Biochemist: The target is a putative polyhydroxyalkanoic acid system protein from Nannocystis: MPKINLSRNHSLEPAVIKERITTLGAKLQEKYQAKTSWADDRTLNVKGTGVEGKLVISDNKVDVNLDLGFMLTPLKGKIEETLGKELEKLTAAS

The starting nanobody is: QVQLVEYGGGSVQAGGYLRLSCVASGSTYPIVAMGWYRQAPGKERELVASITSGGSTNYADSVKGRFTISRDNAKNTVYLQMNSLKPEDTAVYYCAALYFRGTPRFYWGQGTQVTVSS

How does it sit?

Structural biologist: The structures and binding outcomes here are all computed predictions, not measurements. Numbering runs sequentially along each chain, without an antibody scheme.

The binder's Ala33, Tyr37, Ser50, Leu98 and Phe106 surround target Met71. CDR2 meets target Phe70 and Pro74, while CDR3 reaches target Tyr32, Thr49, Leu72, Leu75 and Lys78. The contact is largely hydrophobic.

Biochemist: The first candidate changes Phe100 to Leu and Thr103 to Pro, in CDR3. Phe100 rests against target Leu75 and Lys78, and Thr103 grazes target Lys31. Does recognition improve?

Structural biologist: No, predicted recognition worsens, so the start remains the running best. Pro103 meets target Tyr32, but Leu100 loses target Lys78, and binder Pro104 shifts from target Leu72 to Leu75. Leucine's shorter reach or a stiffer loop could be responsible.

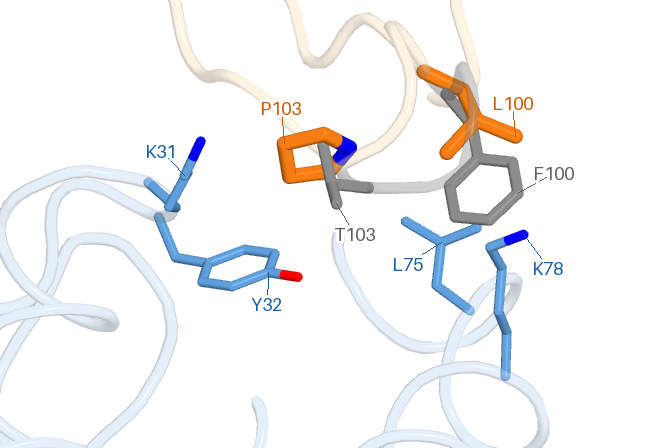
Phe100 to Leu and Thr103 to Pro, with old side chains gray, new ones orange, and target Lys31, Tyr32, Leu75 and Lys78 blue. Each close-up shows one of several predicted models, with close polar atoms joined by dashes; the text goes by what most predictions agree on, which may be fewer bonds.

Biochemist: Is it a worse binder after Thr52 to Leu in CDR2 and Ala97 to Ser in CDR3? Thr52 touches target Pro74, while Ala97 has no consistent contact.

Structural biologist: No, it is predicted to bind better, and both changes carry forward. Leu52 keeps target Pro74 and adds Phe70 and Met71, while Ser97 stays out of contact. The larger hydrophobic side chain plausibly covers this patch better, though neither change appears alone.

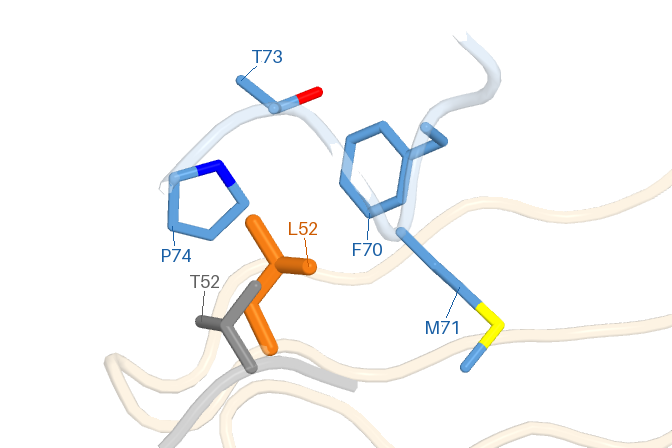
Thr52 to Leu beside target Phe70, Met71, Thr73 and Pro74.

Biochemist: How would binding shift with Ser50 to Arg and Arg105 to Ser? Ser50 in CDR2 contacts target Met71, and Arg105 in CDR3 contacts target Gln33.

Structural biologist: It is expected to weaken sharply. Arg50 hydrogen-bonds to the backbone of target Phe70, but binder Leu52 loses target Phe70 and Met71, and Ser105 has no lasting contact. Arginine may crowd its neighbour off the patch.

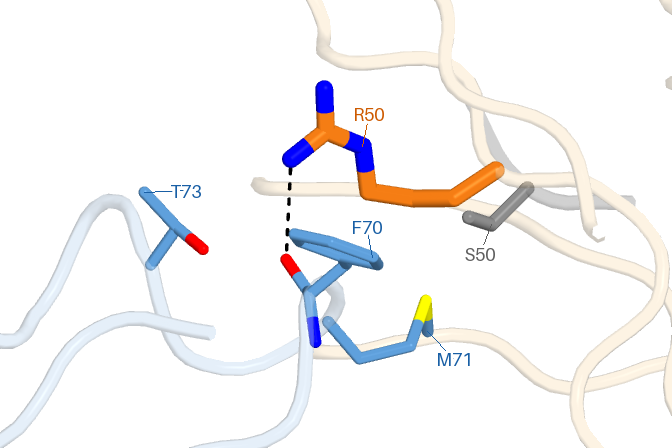
Ser50 to Arg near target Phe70, Met71 and Thr73.

Biochemist: Do Ser56 to Gly and Leu98 to Ala improve recognition? Ser56 in CDR2 brushes target Phe70, and Leu98 in CDR3 sits against target Met71, Leu72 and Leu75.

Structural biologist: No, modelled recognition is far worse. Gly56 still brushes target Phe70, but Ala98 hardly reaches target Met71 and Leu72 and misses Leu75. A lone methyl probably leaves a gap in the hydrophobic centre.

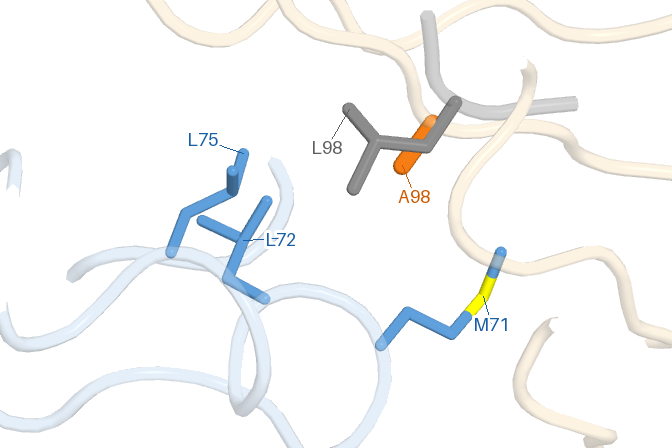
Leu98 to Ala facing target Met71, Leu72 and Leu75.

Biochemist: Is it worse than the running best after Ser50 to Gly and Pro104 to Glu? Ser50 touches target Met71, and Pro104 in CDR3 touches target Tyr32, Leu72 and Leu75.

Structural biologist: Yes, it is predicted to bind worse, although Glu104 gains a salt bridge to target Lys31 and a hydrogen bond to target Tyr32. Gly50 only skims target Met71, and binder Leu98 loses that contact. Looser packing and a charge among hydrophobic residues may outweigh the new bonds.

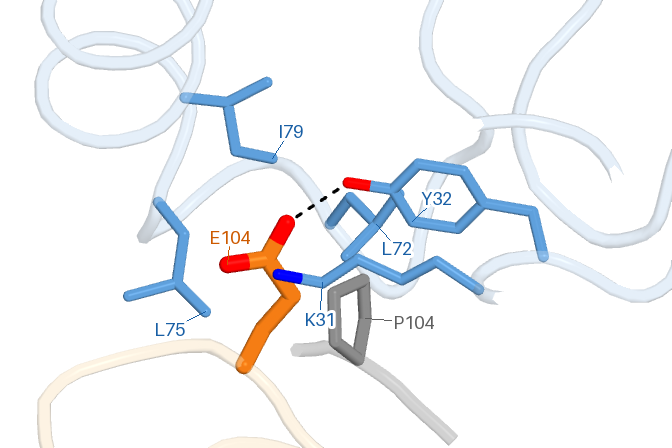
Pro104 to Glu among target Lys31, Tyr32, Leu72, Leu75 and Ile79.

Biochemist: How would binding shift with Phe100 to Tyr, Pro104 to Met and Phe106 to Trp, all in CDR3? On the target, Phe100 contacts Leu75 and Lys78; Pro104 contacts Tyr32, Leu72 and Leu75; and Phe106 contacts Thr49, Met71 and Leu72, with a backbone hydrogen bond to Gln33.

Structural biologist: It is predicted to strengthen, and all three join the running best. Those contacts persist, Met104 adds a backbone-to-backbone hydrogen bond with target Lys31, and Trp106 bonds to the backbone of target Thr49. Replacing proline frees a backbone NH, and tryptophan brings a ring NH, so both may add bonds while preserving packing. The credit can't be divided among the three.

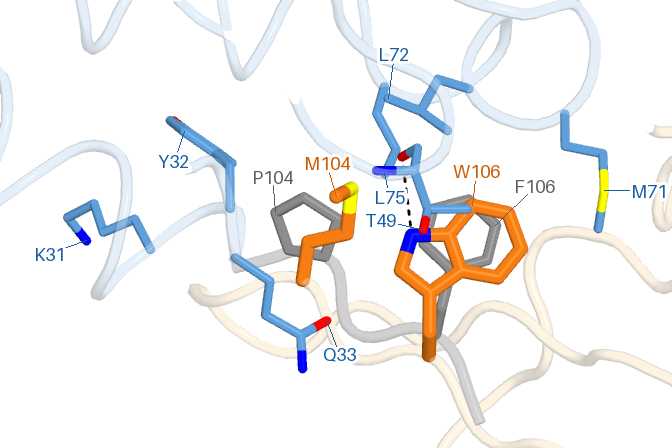
Pro104 to Met and Phe106 to Trp with target Lys31, Tyr32, Thr49, Met71 and Leu72.

Biochemist: Do Ala33 to Gln and Tyr100 to Phe improve recognition? Ala33 in CDR1 lies against target Met71, and Tyr100 against target Leu75 and Lys78.

Structural biologist: No, predicted recognition worsens greatly, with no reliable placement from which to read contacts. Earlier designs accommodate Phe100, so I suspect glutamine is too large beside target Met71.

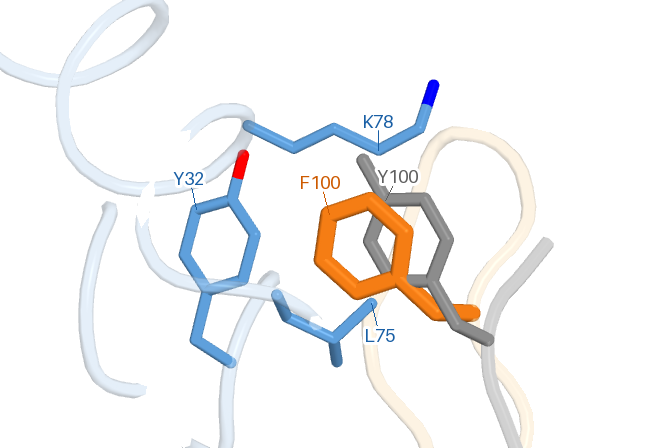
Tyr100 to Phe near target Tyr32, Leu75 and Lys78.

Biochemist: Is it a worse binder after Gly35 to Tyr and Gly102 to Tyr? Gly35 in CDR1 just reaches target Met71, and Gly102 in CDR3 makes a backbone hydrogen bond to target Lys31.

Structural biologist: Yes, computed binding is far worse, and the arrangement is too uncertain for contacts to explain it. Either glycine might occupy a spot with no room for a ring.

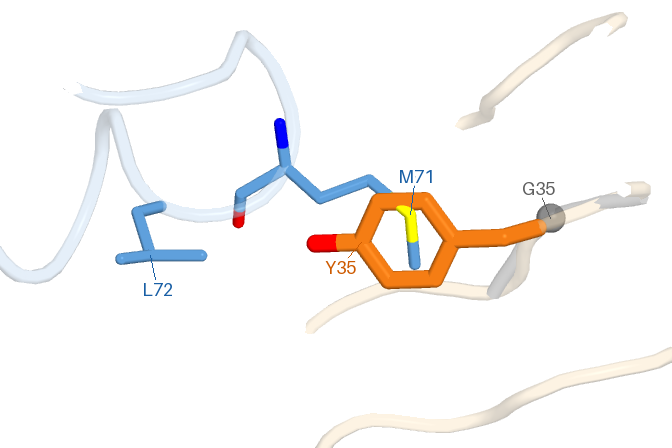
Gly35 to Tyr, overlaid on the earlier pose, with target Met71 and Leu72.

Biochemist: How would binding shift with Gly35 to Ile, again at the edge of target Met71, plus Asn58 to His? Asn58 in CDR2 leans on target Phe70.

Structural biologist: It is expected to weaken greatly, with no dependable binding geometry. Both bulky replacements of Gly35 fare badly, suggesting tight space, though each comes with another change.

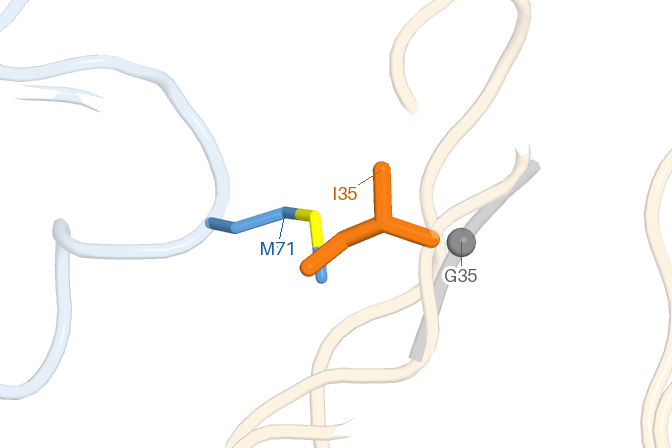
Gly35 to Ile, overlaid on the earlier pose, beside target Met71.

Biochemist: Do Ser56 to Thr and Tyr100 to Arg improve recognition? Ser56 grazes target Phe70, and Tyr100 lies along target Leu75 and Lys78.

Structural biologist: No, predicted recognition is much poorer. The binder's placement is uncertain, so I can only suggest that a positive charge suits target Lys78 less than an aromatic ring does.

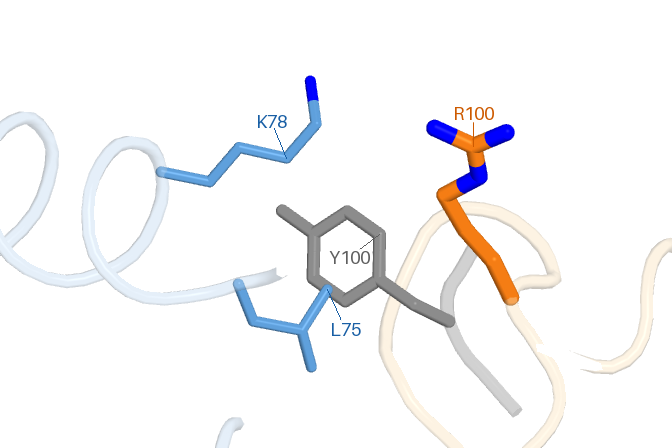
Tyr100 to Arg, superimposed on the earlier pose, with target Leu75 and Lys78.

Biochemist: Is it a worse binder after Ala33 to Tyr, Leu52 to Gly and Arg105 to Val? Ala33 touches target Met71, Leu52 covers target Phe70, Met71 and Pro74, and Arg105 now only brushes target Gln33.

Structural biologist: Yes, it is predicted to bind far worse, and no trustworthy complex emerges. Tyr33 might crowd target Met71 while Gly52 strips away hydrophobic cover.

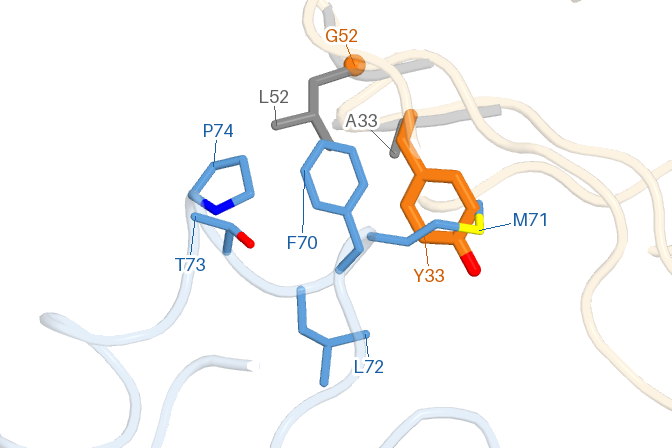
Ala33 to Tyr and Leu52 to Gly, overlaid on the earlier pose, with target Phe70, Met71 and Pro74.

Biochemist: How would binding shift with Ser50 to Tyr and Tyr100 to Phe? Ser50 meets target Met71, and Tyr100 meets target Leu75 and Lys78.

Structural biologist: Modelled binding weakens sharply. Phe100 keeps the same partners. Tyr50 bonds to the backbone of target Phe70, while binder Leu52 loses that residue. This echoes Arg50 and suggests that bulk here disturbs Leu52, though losing the Tyr100 hydroxyl may also matter.

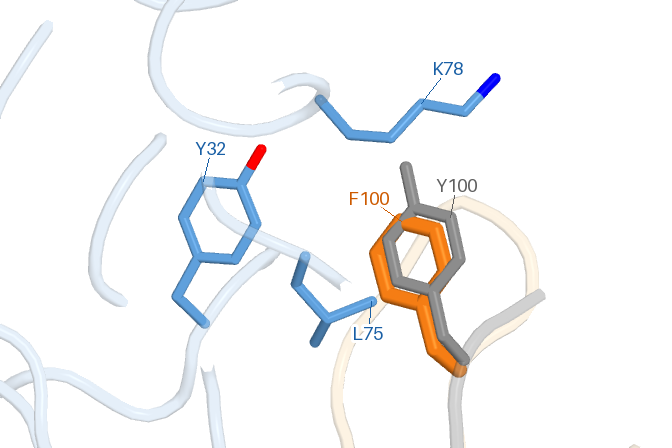
Tyr100 to Phe alongside target Tyr32, Leu75 and Lys78.

Biochemist: Do Met34 to Gly, Leu52 to Arg and Arg105 to Leu improve recognition? Met34 in CDR1 skims target Met71, Leu52 covers target Phe70, Met71 and Pro74, and Arg105 grazes target Gln33.

Structural biologist: No, predicted recognition worsens. Arg52 hydrogen-bonds to target Thr73 and the Phe70 backbone but gives up Met71. Binder Gly102 and Trp106 also lose their hydrogen bonds to the target. Polar contacts seem a poor trade for leucine's packing, although Gly34 could also loosen the nanobody's core.

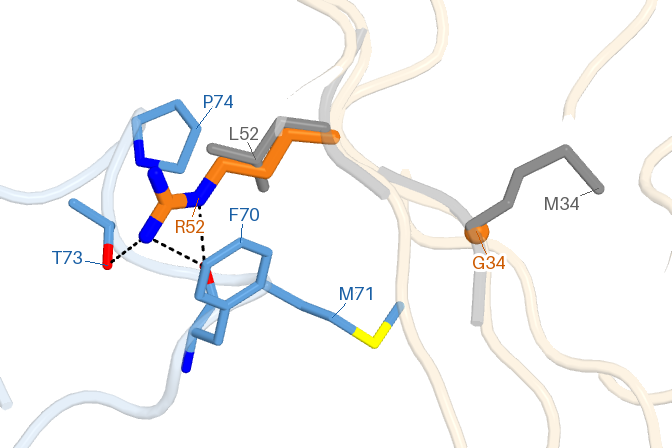
Leu52 to Arg and Met34 to Gly with target Phe70, Met71, Thr73 and Pro74.

Biochemist: Is it worse than the running best after Ser56 to Tyr, Thr103 to Tyr and Trp106 to Leu? Ser56 brushes target Phe70, and Thr103 touches target Lys31. Trp106 bonds to target Gln33 and Thr49 and covers Met71 and Leu72.

Structural biologist: Yes, it is expected to bind worse. Tyr56 has no stable contact, and Tyr103 keeps target Lys31. Leu106 loses target Met71, Leu72 and the bond to Thr49, probably because it lacks tryptophan's breadth and ring NH.

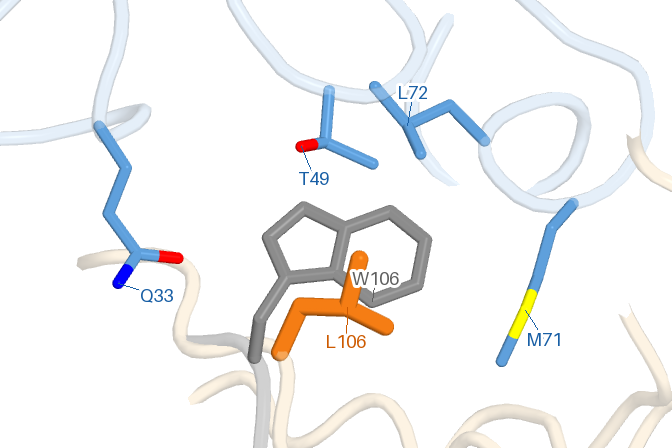
Trp106 to Leu near target Gln33, Thr49, Met71 and Leu72.

Biochemist: How would binding shift with Thr57 to Leu and Met104 to Gln? Thr57 in CDR2 just reaches target Phe70. Met104 bonds to target Lys31 and nestles against Tyr32, Leu72 and Leu75.

Structural biologist: It is predicted to weaken greatly. Leu57 remains peripheral. Gln104 bonds to the backbone of target Tyr32 but loses target Lys31 and both leucines. Glutamine is about methionine's size, so polarity is the likely problem, as with Glu104.

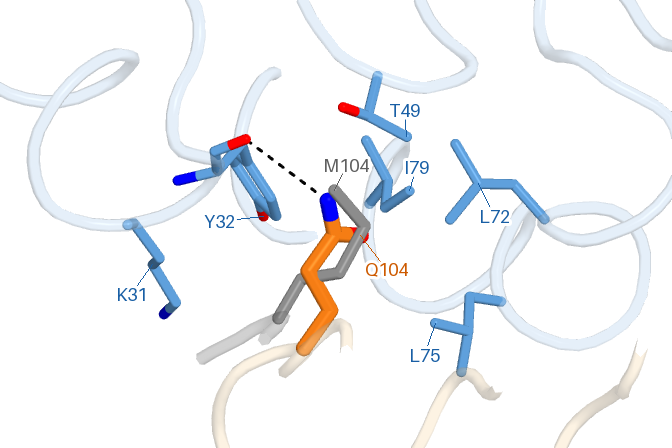
Met104 to Gln among target Lys31, Tyr32, Leu72 and Leu75.

Biochemist: Do Pro30 to Ser and Leu98 to Val improve recognition? Pro30 in CDR1 has no regular contact, and Leu98 now touches target Met71 and Leu72.

Structural biologist: Yes, predicted recognition improves, and both changes are kept. Val98 holds the same partners, Ser30 stays off the target, and binder Leu52 gains target Thr73. The contacts don't really explain the gain. Valine may fit more neatly while retaining bulk that alanine lacks, or serine may relax CDR1.

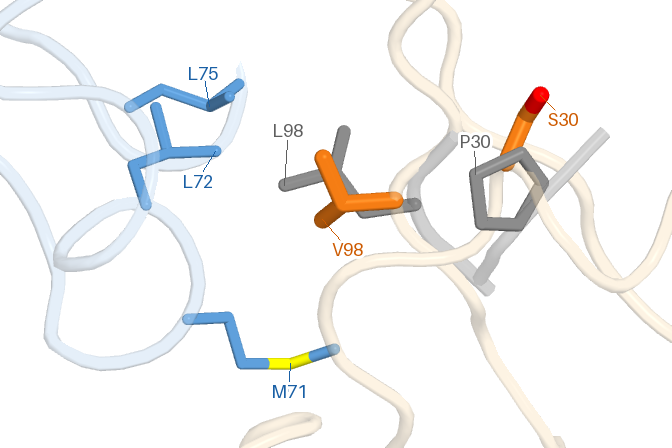
Leu98 to Val and Pro30 to Ser with target Met71, Leu72 and Leu75.

Biochemist: Is it a worse binder after Ala33 to Tyr and Arg105 to Thr? Ala33 contacts target Met71, while Arg105 now rests on target Gln33 and bonds to the backbone of target Glu30.

Structural biologist: Yes, computed binding is far worse, with no credible placement. Every candidate enlarging Ala33 behaves this way, which points to crowding, though removing arginine's contacts could contribute.

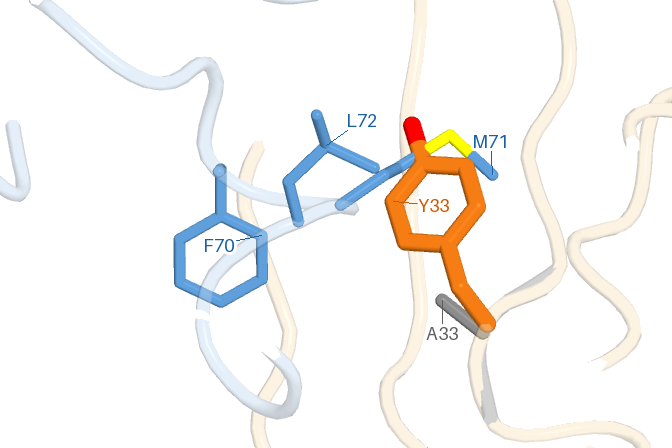
Ala33 to Tyr, superimposed on the earlier pose, with target Phe70, Met71 and Leu72.

Biochemist: How would binding shift with Ser30 to Pro, Tyr100 to Phe and Trp106 to Phe? Ser30 is off the interface, Tyr100 meets target Leu75 and Lys78, and Trp106 engages target Gln33, Thr49, Met71 and Leu72.

Structural biologist: It is expected to weaken sharply. Pro30 and Phe100 show no difference in contacts, but Phe106 loses target Leu72 and the bond to Thr49, and binder Leu47 loses target Met71. That supports a role for tryptophan without isolating it.

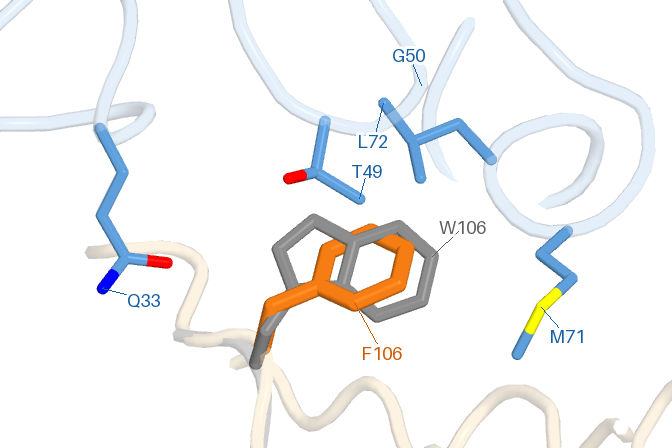
Trp106 to Phe beside target Gln33, Thr49, Gly50, Met71 and Leu72.

Biochemist: Which design is best overall?

Structural biologist: The one carrying Pro30 to Ser, Thr52 to Leu, Ala97 to Ser, Leu98 to Val, Phe100 to Tyr, Pro104 to Met and Phe106 to Trp. It is predicted to bind far better than the start, with a confidently modelled interface.

Its sequence is: QVQLVEYGGGSVQAGGYLRLSCVASGSTYSIVAMGWYRQAPGKERELVASILSGGSTNYADSVKGRFTISRDNAKNTVYLQMNSLKPEDTAVYYCASVYYRGTMRWYWGQGTQVTVSS

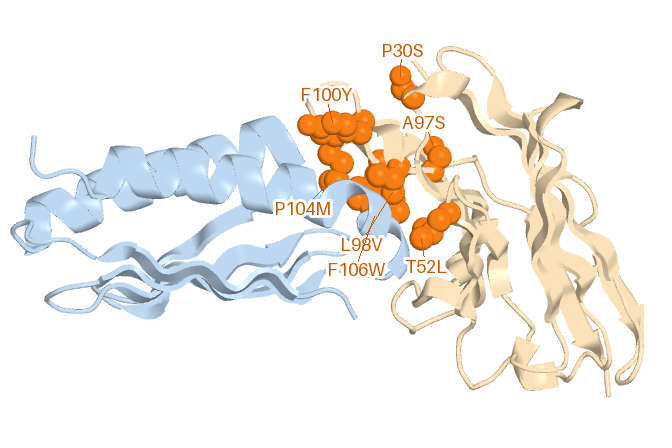
The whole final complex, with the target pale blue, the binder pale orange and side chains differing from the start as orange spheres.

Biochemist: So what does this target want from a binder?

Structural biologist: The predictions favor close hydrophobic cover of the target's helical Phe70, Met71, Leu72, Pro74 and Leu75, edged by hydrogen bonds to its backbone. On the binder, that means leucine at 52, a medium aliphatic side chain such as valine at 98, an aromatic such as tyrosine at 100, methionine at 104 and tryptophan at 106. Binder Ala33, Gly35 and Ser50 appear best left small around target Met71.

They disfavor bulk at those three positions, trimming 52, 98 or 106 too far, and charged or strongly polar side chains at 52, 100 or 104. Because changes always come in groups, each preference is an inference, but candidates that gain a hydrogen bond while giving up much hydrophobic packing are repeatedly predicted to bind worse.